The target was a Pseudomonadota response regulator containing a CheY-like receiver domain and an AraC-type DNA-binding domain.

Target sequence, possibly a single domain: MASPLLLIVDDSKMARMMIAHIVRDLRPDWRLAEAANGAEALTMLEQEPPSLVSMDINMPGMSGLEVAGRIRLHYPEIRIVLCTANIQDAVRKTAEKAGVKFVAKPITPASVARMVALFEE

Starting antibody Fv, with heavy (H:) and light (L:) chains each numbered sequentially: VH: QVQLVQSGAEVKKPGSSVKVSCKASGGSFSRSHISWVRQAPGQGLEYLGYIIPLSGTARYNQKFKGRVTITADKSTSTAYMELSSLRSEDTAVYYCARERLFELGGDSEQYWGQGTMVTVSS VL: DVVMTQSPLSLPVTLGQPASISCRSSQSLLDDFGILHLYWFQQRPGQSPRRLIYKTSDRDSGVPDRFSGSGSGTDFTLKISRVEAEDVGVYYCMQVGPGSTTFGQGTKLEIK

Modelled complex:
Amino acid sequence: MASPLLLIVDDSKMARMMIAHIVRDLRPDWRLAEAANGAEALTMLEQEPPSLVSMDINMPGMSGLEVAGRIRLHYPEIRIVLCTANIQDAVRKTAEKAGVKFVAKPITPASVARMVALFEE
Amino acid sequence: QVQLVQSGAEVKKPGSSVKVSCKASGGSFSRSHISWVRQAPGQGLEYLGYIIPLSGTARYNQKFKGRVTITADKSTSTAYMELSSLRSEDTAVYYCARERLFELGGDSEQYWGQGTMVTVSS
Amino acid sequence: DVVMTQSPLSLPVTLGQPASISCRSSQSLLDDFGILHLYWFQQRPGQSPRRLIYKTSDRDSGVPDRFSGSGSGTDFTLKISRVEAEDVGVYYCMQVGPGSTTFGQGTKLEIK
């Protein structure tokens, strides 16, 4: 059985490094990949689709919501957790309707542990 | 240069099955989205489903309720559409189409096969 | 299921004049992520279909800029700013959604 591949999508290198570090501690058997923006993430899916995606909502260019929608159109089985500094009712309502989960920023061991738990539900 | 070549015309009896092939050359077969669309004589277009050869993910139009199966063989760069329990209303030209999975930055292109006529007659 | 209704079904046009084709969906095509998955196709006589427009307004590579798409919600339009002889054919809209993918019934464009 192949280990899960988690794609970490965030325009902040520090955020990606923190998420990756904590995930390695929690699930050392998971494979990790990174993307700095939505276009890069979609290009990487054309090469090897992950089973899990951590997605920052607020990115320059394509928002994390747009990227998530494009991914789920073709890969509804991919589990996506959105990361956001602020949760507004409209954004939360959209994600809940689509069955997508959230964790709050800032990135901490607790918030990444929550993310991992959501991927495993 | 991407080309899609489909198998030849077929004549089938009601209740039988047909399997149409779509061989891709040029470009990356595994990293594409392969769709199947049909057109009955004098009628419009009807979507059947798609496959993503890289992951093996396939999705089907619910109208066909398990009569359609779409597969891909990466080693031969060939997609297949099989339609079972054929009826006279399944008489149509069947097309395959190929595109990139994601439309990025205006480099989107879609390629179509030449079509395969399937005639179902009693 | 989402029903796509095109009008007109037959469209005779004088060469060099504009043409406009309407497509209406039975429900909003805005997905949960704010994306409109509406496509336009052209089928010239005796040929396979060709995609013209994706995501409501984005032209495929090689599609002339006289073709433009627009719309929102349930109402969508394909415009040809100046019809040329090679534009003869049948035009289809198509929606893509999580539960279905459906075409409109087609609009036959002819030169009168």

All structures and binding outcomes described here were computed, and none was measured.

The first trial combined H:Ile52Ser in CDR-H2 with L:Lys55Trp in CDR-L2, and predicted affinity fell. H:Ile52 had rested against the target's His74 and Tyr75 (target residues carry no prefix), while L:Lys55 had sat near the like charge of Arg70. The variant could not be placed reliably on the target, and neither substitution could be blamed alone.

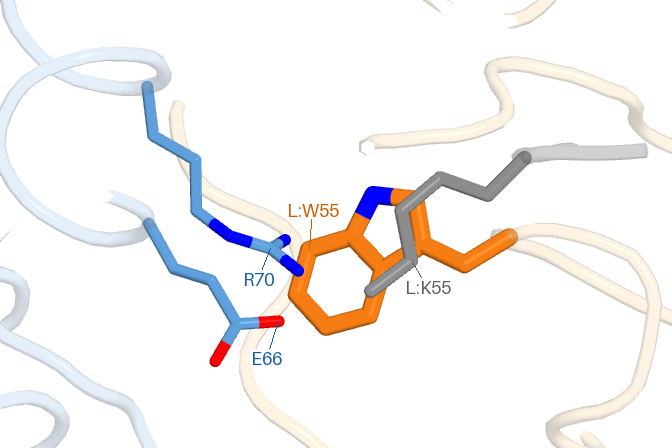
L:Lys55Trp beside Glu66 and Arg70, with the old side chain in gray, the new one in orange and target residues in blue. Here and below, any dashes link polar atoms that lie close in one sampled model; some don't hold up in repeat predictions, and the text doesn't count them.

H:Phe102Gln, in CDR-H3, was predicted to diminish binding. The phenylalanine had nestled among Leu42, Leu45, Glu46, Arg70, His74 and Tyr75, with a backbone hydrogen bond to Glu46. No dependable structure emerged for the variant, but a flexible polar amide was probably a poor substitute for a nonpolar ring lodged between helices.

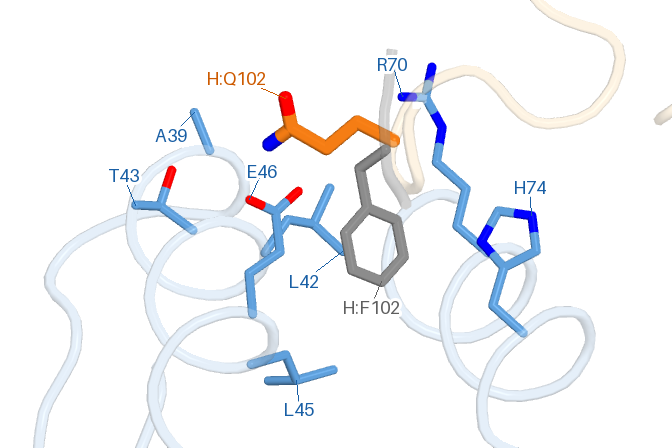
H:Phe102Gln among Leu42, Leu45, Glu46, Arg70 and His74.

With H:Ser55Pro in CDR-H2, predicted affinity stayed about level. Serine had lain against Tyr75, which proline only grazed, and neighboring H:Leu54 lost its contact with Pro49. These contacts apparently counted for little, and the starting sequence remained the best design so far.

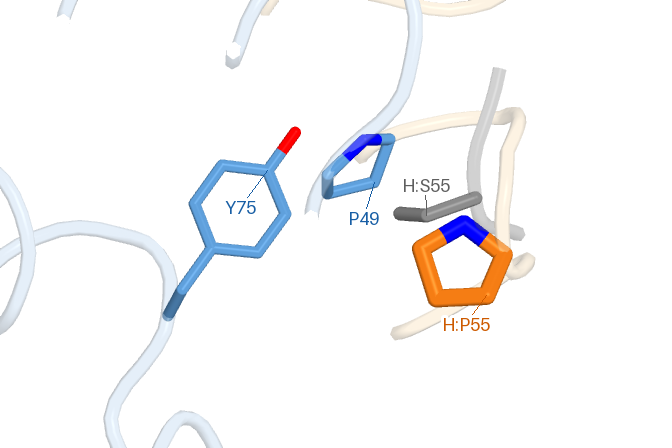
H:Ser55Pro with Pro49 and Tyr75.

L:His37Phe, in CDR-L1, brought a predicted gain and was carried forward. Histidine had scarcely reached Leu73, whereas phenylalanine packed against it. A slightly larger ring without polar nitrogens was plausibly a better partner for the leucine's hydrocarbon side chain.

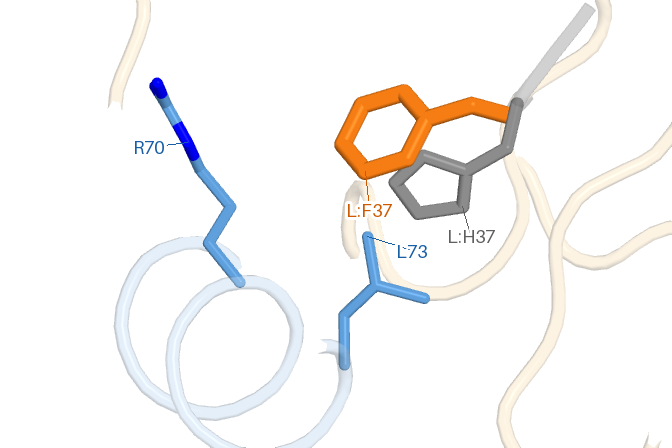
L:His37Phe next to Arg70 and Leu73.

The next trial made L:Ile35Asn in the same loop, and predicted affinity rose. In the best design so far, isoleucine had only brushed Gly69. Asparagine lay against Glu66 and hydrogen-bonded to its backbone, suggesting that this spot suited a compact polar group. Elsewhere, hydrogen bonds formed from H:Tyr50 to His74 and from H:Arg100 to Thr43, while that from H:Thr57 to Glu77 disappeared, so the benefit may not have been purely local. The substitution was kept.

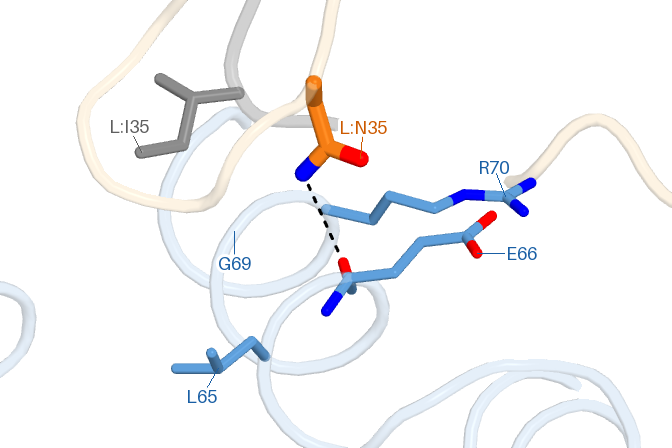
L:Ile35Asn near Leu65, Glu66, Gly69 and Arg70, with the old binder laid onto the new pose.

A variant carrying H:Arg31Leu in CDR-H1 was predicted to bind worse. Arginine had contacted both Glu46 and Gln47, but leucine reached only Gln47. A long, positively charged side chain probably suited the acidic Glu46 better, and a new hydrogen bond from H:Arg59 to the His74 backbone did not make up the difference.

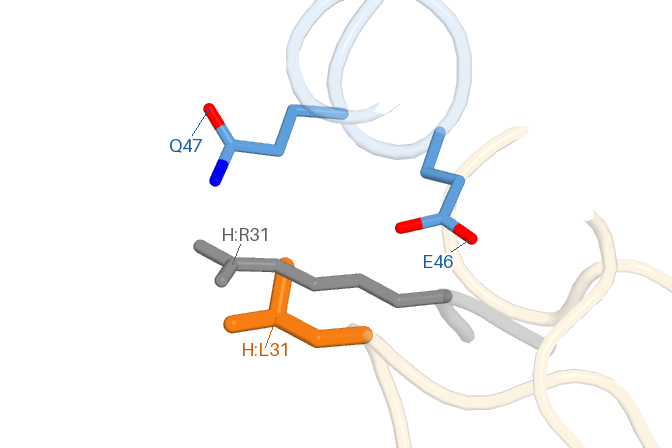
H:Arg31Leu beside Glu46 and Gln47.

H:Leu104Val, in CDR-H3, left predicted binding essentially unchanged and was not adopted. The smaller valine still met Ala39 and Leu42, so this nonpolar patch seemed to accept either aliphatic side chain. The hydrogen bond between H:Arg100 and Thr43 vanished at no evident cost.

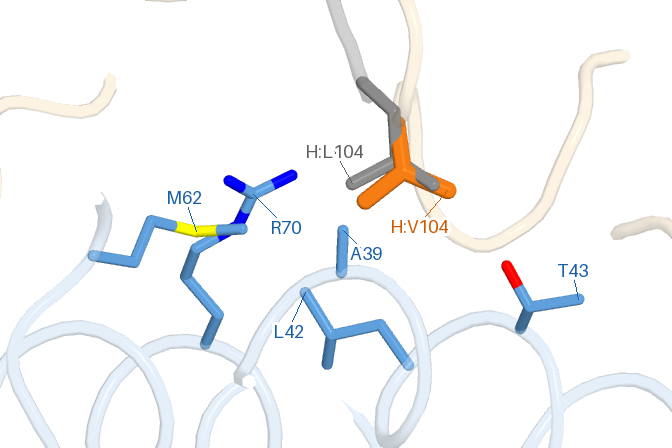
H:Leu104Val with Ala39, Leu42, Thr43, Met62 and Arg70.

Pairing H:Arg59Ile in CDR-H2 with H:Arg100His in CDR-H3 made little difference to predicted affinity. H:Arg59 had hydrogen-bonded to the Leu73 backbone, whereas isoleucine found no lasting partner. H:Arg100 had formed a salt bridge with Glu46 and a hydrogen bond with Thr43, whereas histidine merely skimmed Glu46. New contacts elsewhere, including a salt bridge from L:Asp32 to Arg72, may have offset these losses. Neither substitution was retained.

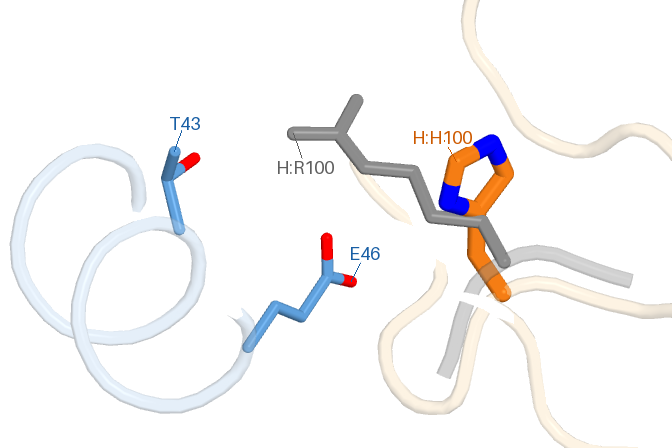
H:Arg100His near Thr43 and Glu46.

L:Asn35His produced a large predicted loss. Asparagine had fitted against Glu66 and bonded to its backbone, and the bulkier ring may have been hard to accommodate so close to the helix. The variant's placement was too uncertain to confirm this.

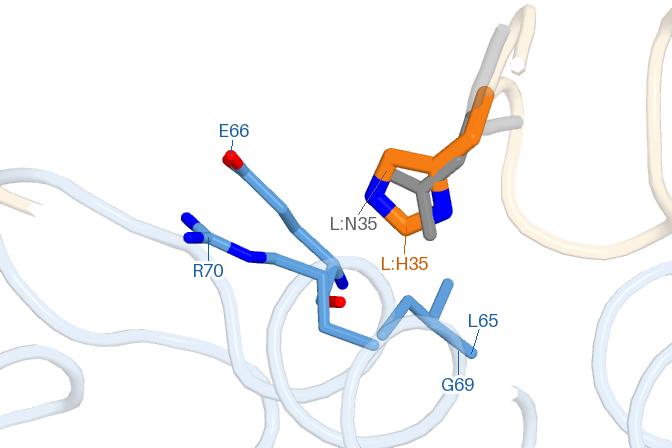
L:Asn35His with Leu65, Glu66, Gly69 and Arg70.

With L:Asn35Asp, predicted affinity fell steeply. Aspartate is nearly the same size as asparagine, but its carboxylate cannot donate a hydrogen bond. The bond to the Glu66 backbone gave way to a negative charge close to that glutamate, making repulsion a likely contributor. The heavy chain also lost contacts with Thr43 and Ala39.

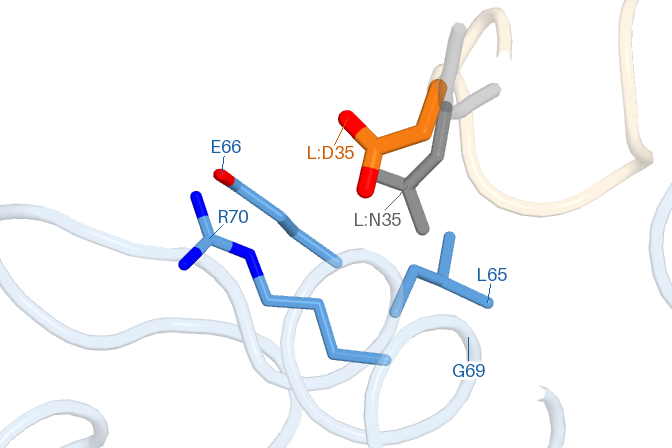
L:Asn35Asp beside Leu65, Glu66, Gly69 and Arg70.

H:Phe102Tyr added a hydroxyl to the CDR-H3 ring and was predicted to diminish binding. Phenylalanine had touched Leu42, Leu45, Glu46, Arg70, Ile71 and His74. Tyrosine kept only Leu42 and Glu46, and the backbone hydrogen bond to Glu46 was gone. Together with the glutamine result, this suggested a pocket with little tolerance for polar groups, even on an aromatic ring.

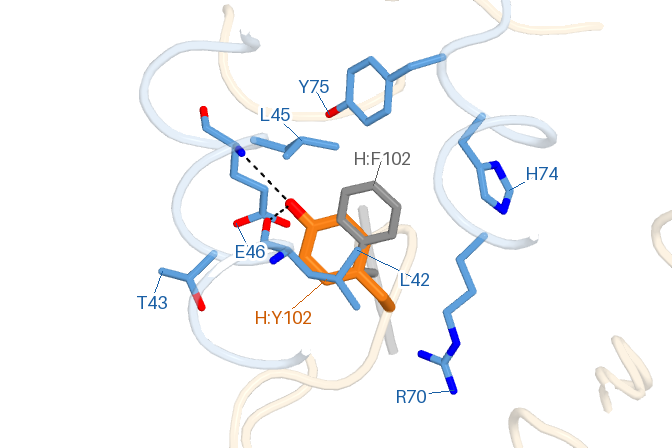
H:Phe102Tyr among Leu42, Leu45, Glu46, Arg70, His74 and Tyr75.

L:Phe37Asp led to a predicted loss. The ring had covered Arg70 and Leu73, while the short aspartate hardly reached Leu73 and formed no salt bridge with the arginine. As in the comparison with histidine, the position appeared to favor nonpolar surface, despite the positive charge nearby.

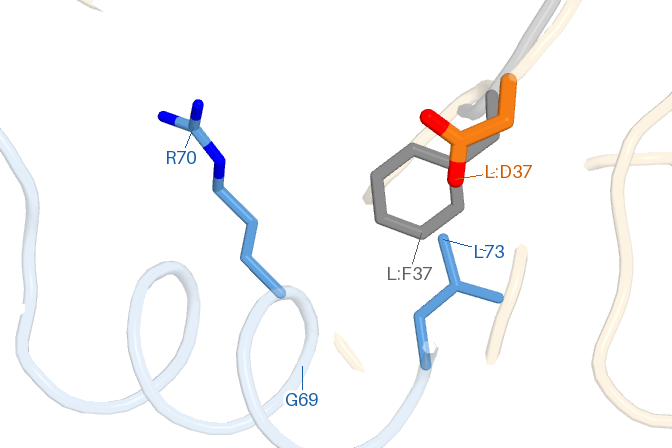
L:Phe37Asp with Gly69, Arg70 and Leu73.

A design with both L:Asp32Trp and L:Asn35His in CDR-L1 was predicted to bind far worse. Tryptophan exchanged the aspartate's salt bridge with Lys97 for packing against Leu65, Ala68, Thr94, Ala95 and Val100. Histidine lost the asparagine's hold on Glu66 and made no stable contact. Because L:Asn35His alone had already caused a large predicted loss, the tryptophan's own effect could not be judged.

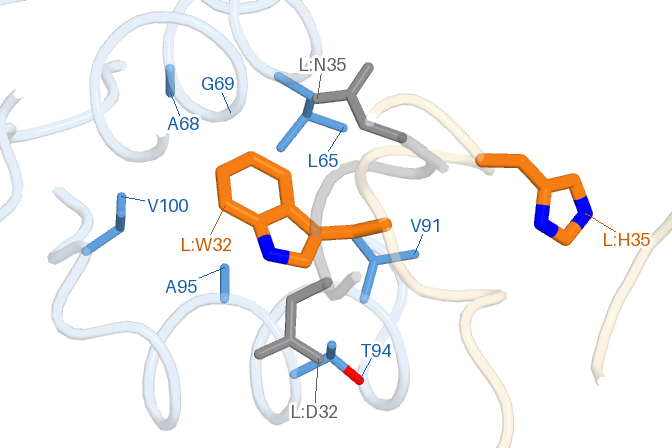
L:Asp32Trp and L:Asn35His near Leu65, Ala68, Gly69, Thr94, Ala95 and Val100, with the old binder laid onto the new pose.

After L:Phe33His, also in CDR-L1, predicted affinity fell sharply. Phenylalanine had occupied a nonpolar patch formed by Leu65, Ala68, Gly69, Ala98 and Val100, where small side chains left room for a ring. The smaller, more polar histidine was presumably a poor match, although the variant yielded no trustworthy structure to inspect.

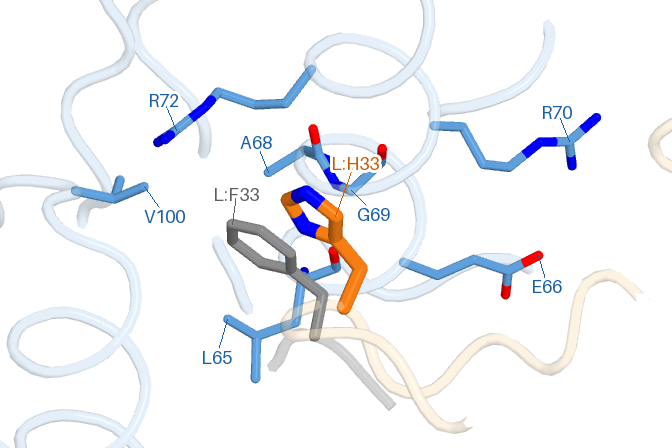
L:Phe33His among Leu65, Ala68, Gly69, Arg72 and Val100, with the variant laid onto the earlier design's pose.

H:His33Leu in CDR-H1 and H:Leu104Ile in CDR-H3 were together predicted to boost binding greatly, and both entered the best design so far. H:Leu33 settled against His74, which the histidine had only grazed, and H:Ile104 preserved the contacts with Ala39 and Leu42. Farther away, L:Asp32 gained a salt bridge with Arg72 and contact with Val100, while a few contacts lapsed, including that of H:Phe102 with His74. Closer packing by H:Leu33 was a plausible explanation, but neither substitution was tried alone, so the credit belonged to the pair.

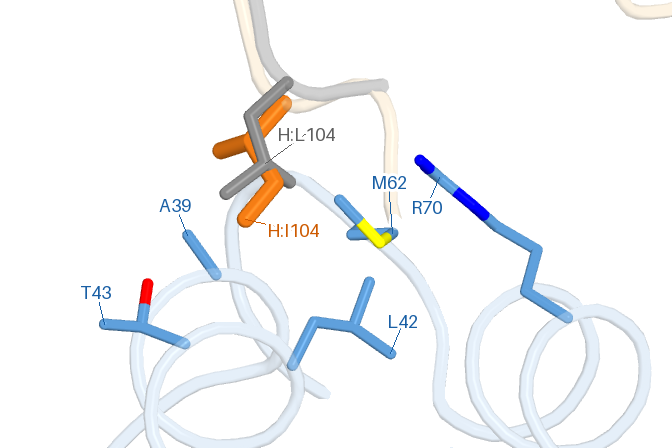
H:Leu104Ile with Ala39, Leu42, Thr43, Met62 and Arg70.

On this new background, L:Asn35His gave a large predicted loss. Asparagine had by then been bonding to the Leu65 backbone. Histidine bonded to the Glu66 backbone instead and pressed against Glu66, Gly69 and Arg70, so its own contacts did not explain the result. Its neighbors offered a clue: L:Asp32 lost Arg72 and Val100, and L:Phe33 lost Leu82. Fitting the ring in may have unsettled the rest of the loop.

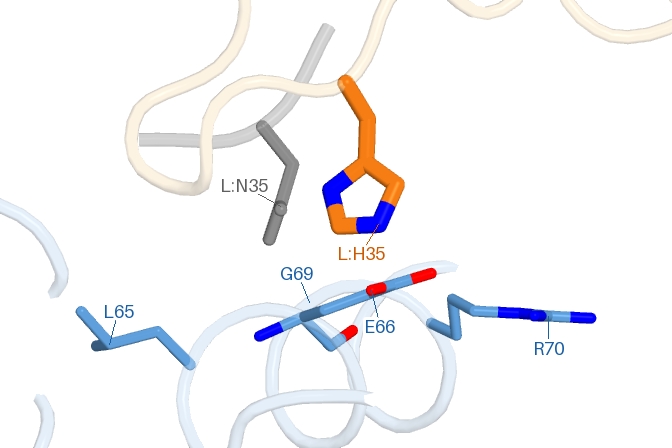
L:Asn35His alongside Leu65, Glu66, Gly69 and Arg70.

The best design overall carried H:His33Leu, H:Leu104Ile, L:Ile35Asn and L:His37Phe. It was predicted to bind far better than the start, and its interface was modelled with confidence.

Final sequence: VH: QVQLVQSGAEVKKPGSSVKVSCKASGGSFSRSLISWVRQAPGQGLEYLGYIIPLSGTARYNQKFKGRVTITADKSTSTAYMELSSLRSEDTAVYYCARERLFEIGGDSEQYWGQGTMVTVSS VL: DVVMTQSPLSLPVTLGQPASISCRSSQSLLDDFGNLFLYWFQQRPGQSPRRLIYKTSDRDSGVPDRFSGSGSGTDFTLKISRVEAEDVGVYYCMQVGPGSTTFGQGTKLEIK

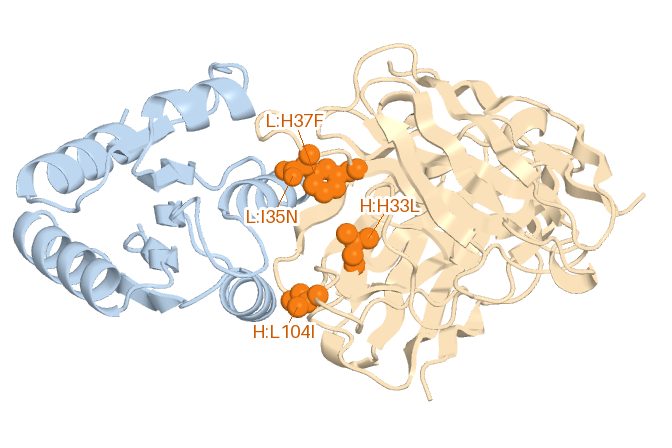
The whole final complex, with the target in pale blue, the binder in pale orange and side chains that differ from the start as orange spheres.

Against this target, the predictions favored an interface built around phenylalanine rings: H:Phe102 between the helices bearing Leu42 and Arg70, L:Phe33 on the patch around Leu65 and Val100, and L:Phe37 against Leu73. They also favored a compact, neutral hydrogen-bonding side chain, L:Asn35, next to the backbone of Leu65 and Glu66, along with the aliphatic pair H:Leu33 and H:Ile104 against His74 and Leu42, respectively. Near Glu46, H:Arg31 was preferred to leucine. Salt bridges accompanied this packing, including those from L:Asp32 to Arg72 and Lys97, H:Arg100 to Glu46 and H:Arg59 to Glu77, although the latter two binder arginines had been replaced together in an earlier design with little predicted effect.

The changes to avoid, by these predictions, were polar replacements for any of those rings, even tyrosine for H:Phe102, and either histidine or a negative charge in place of L:Asn35.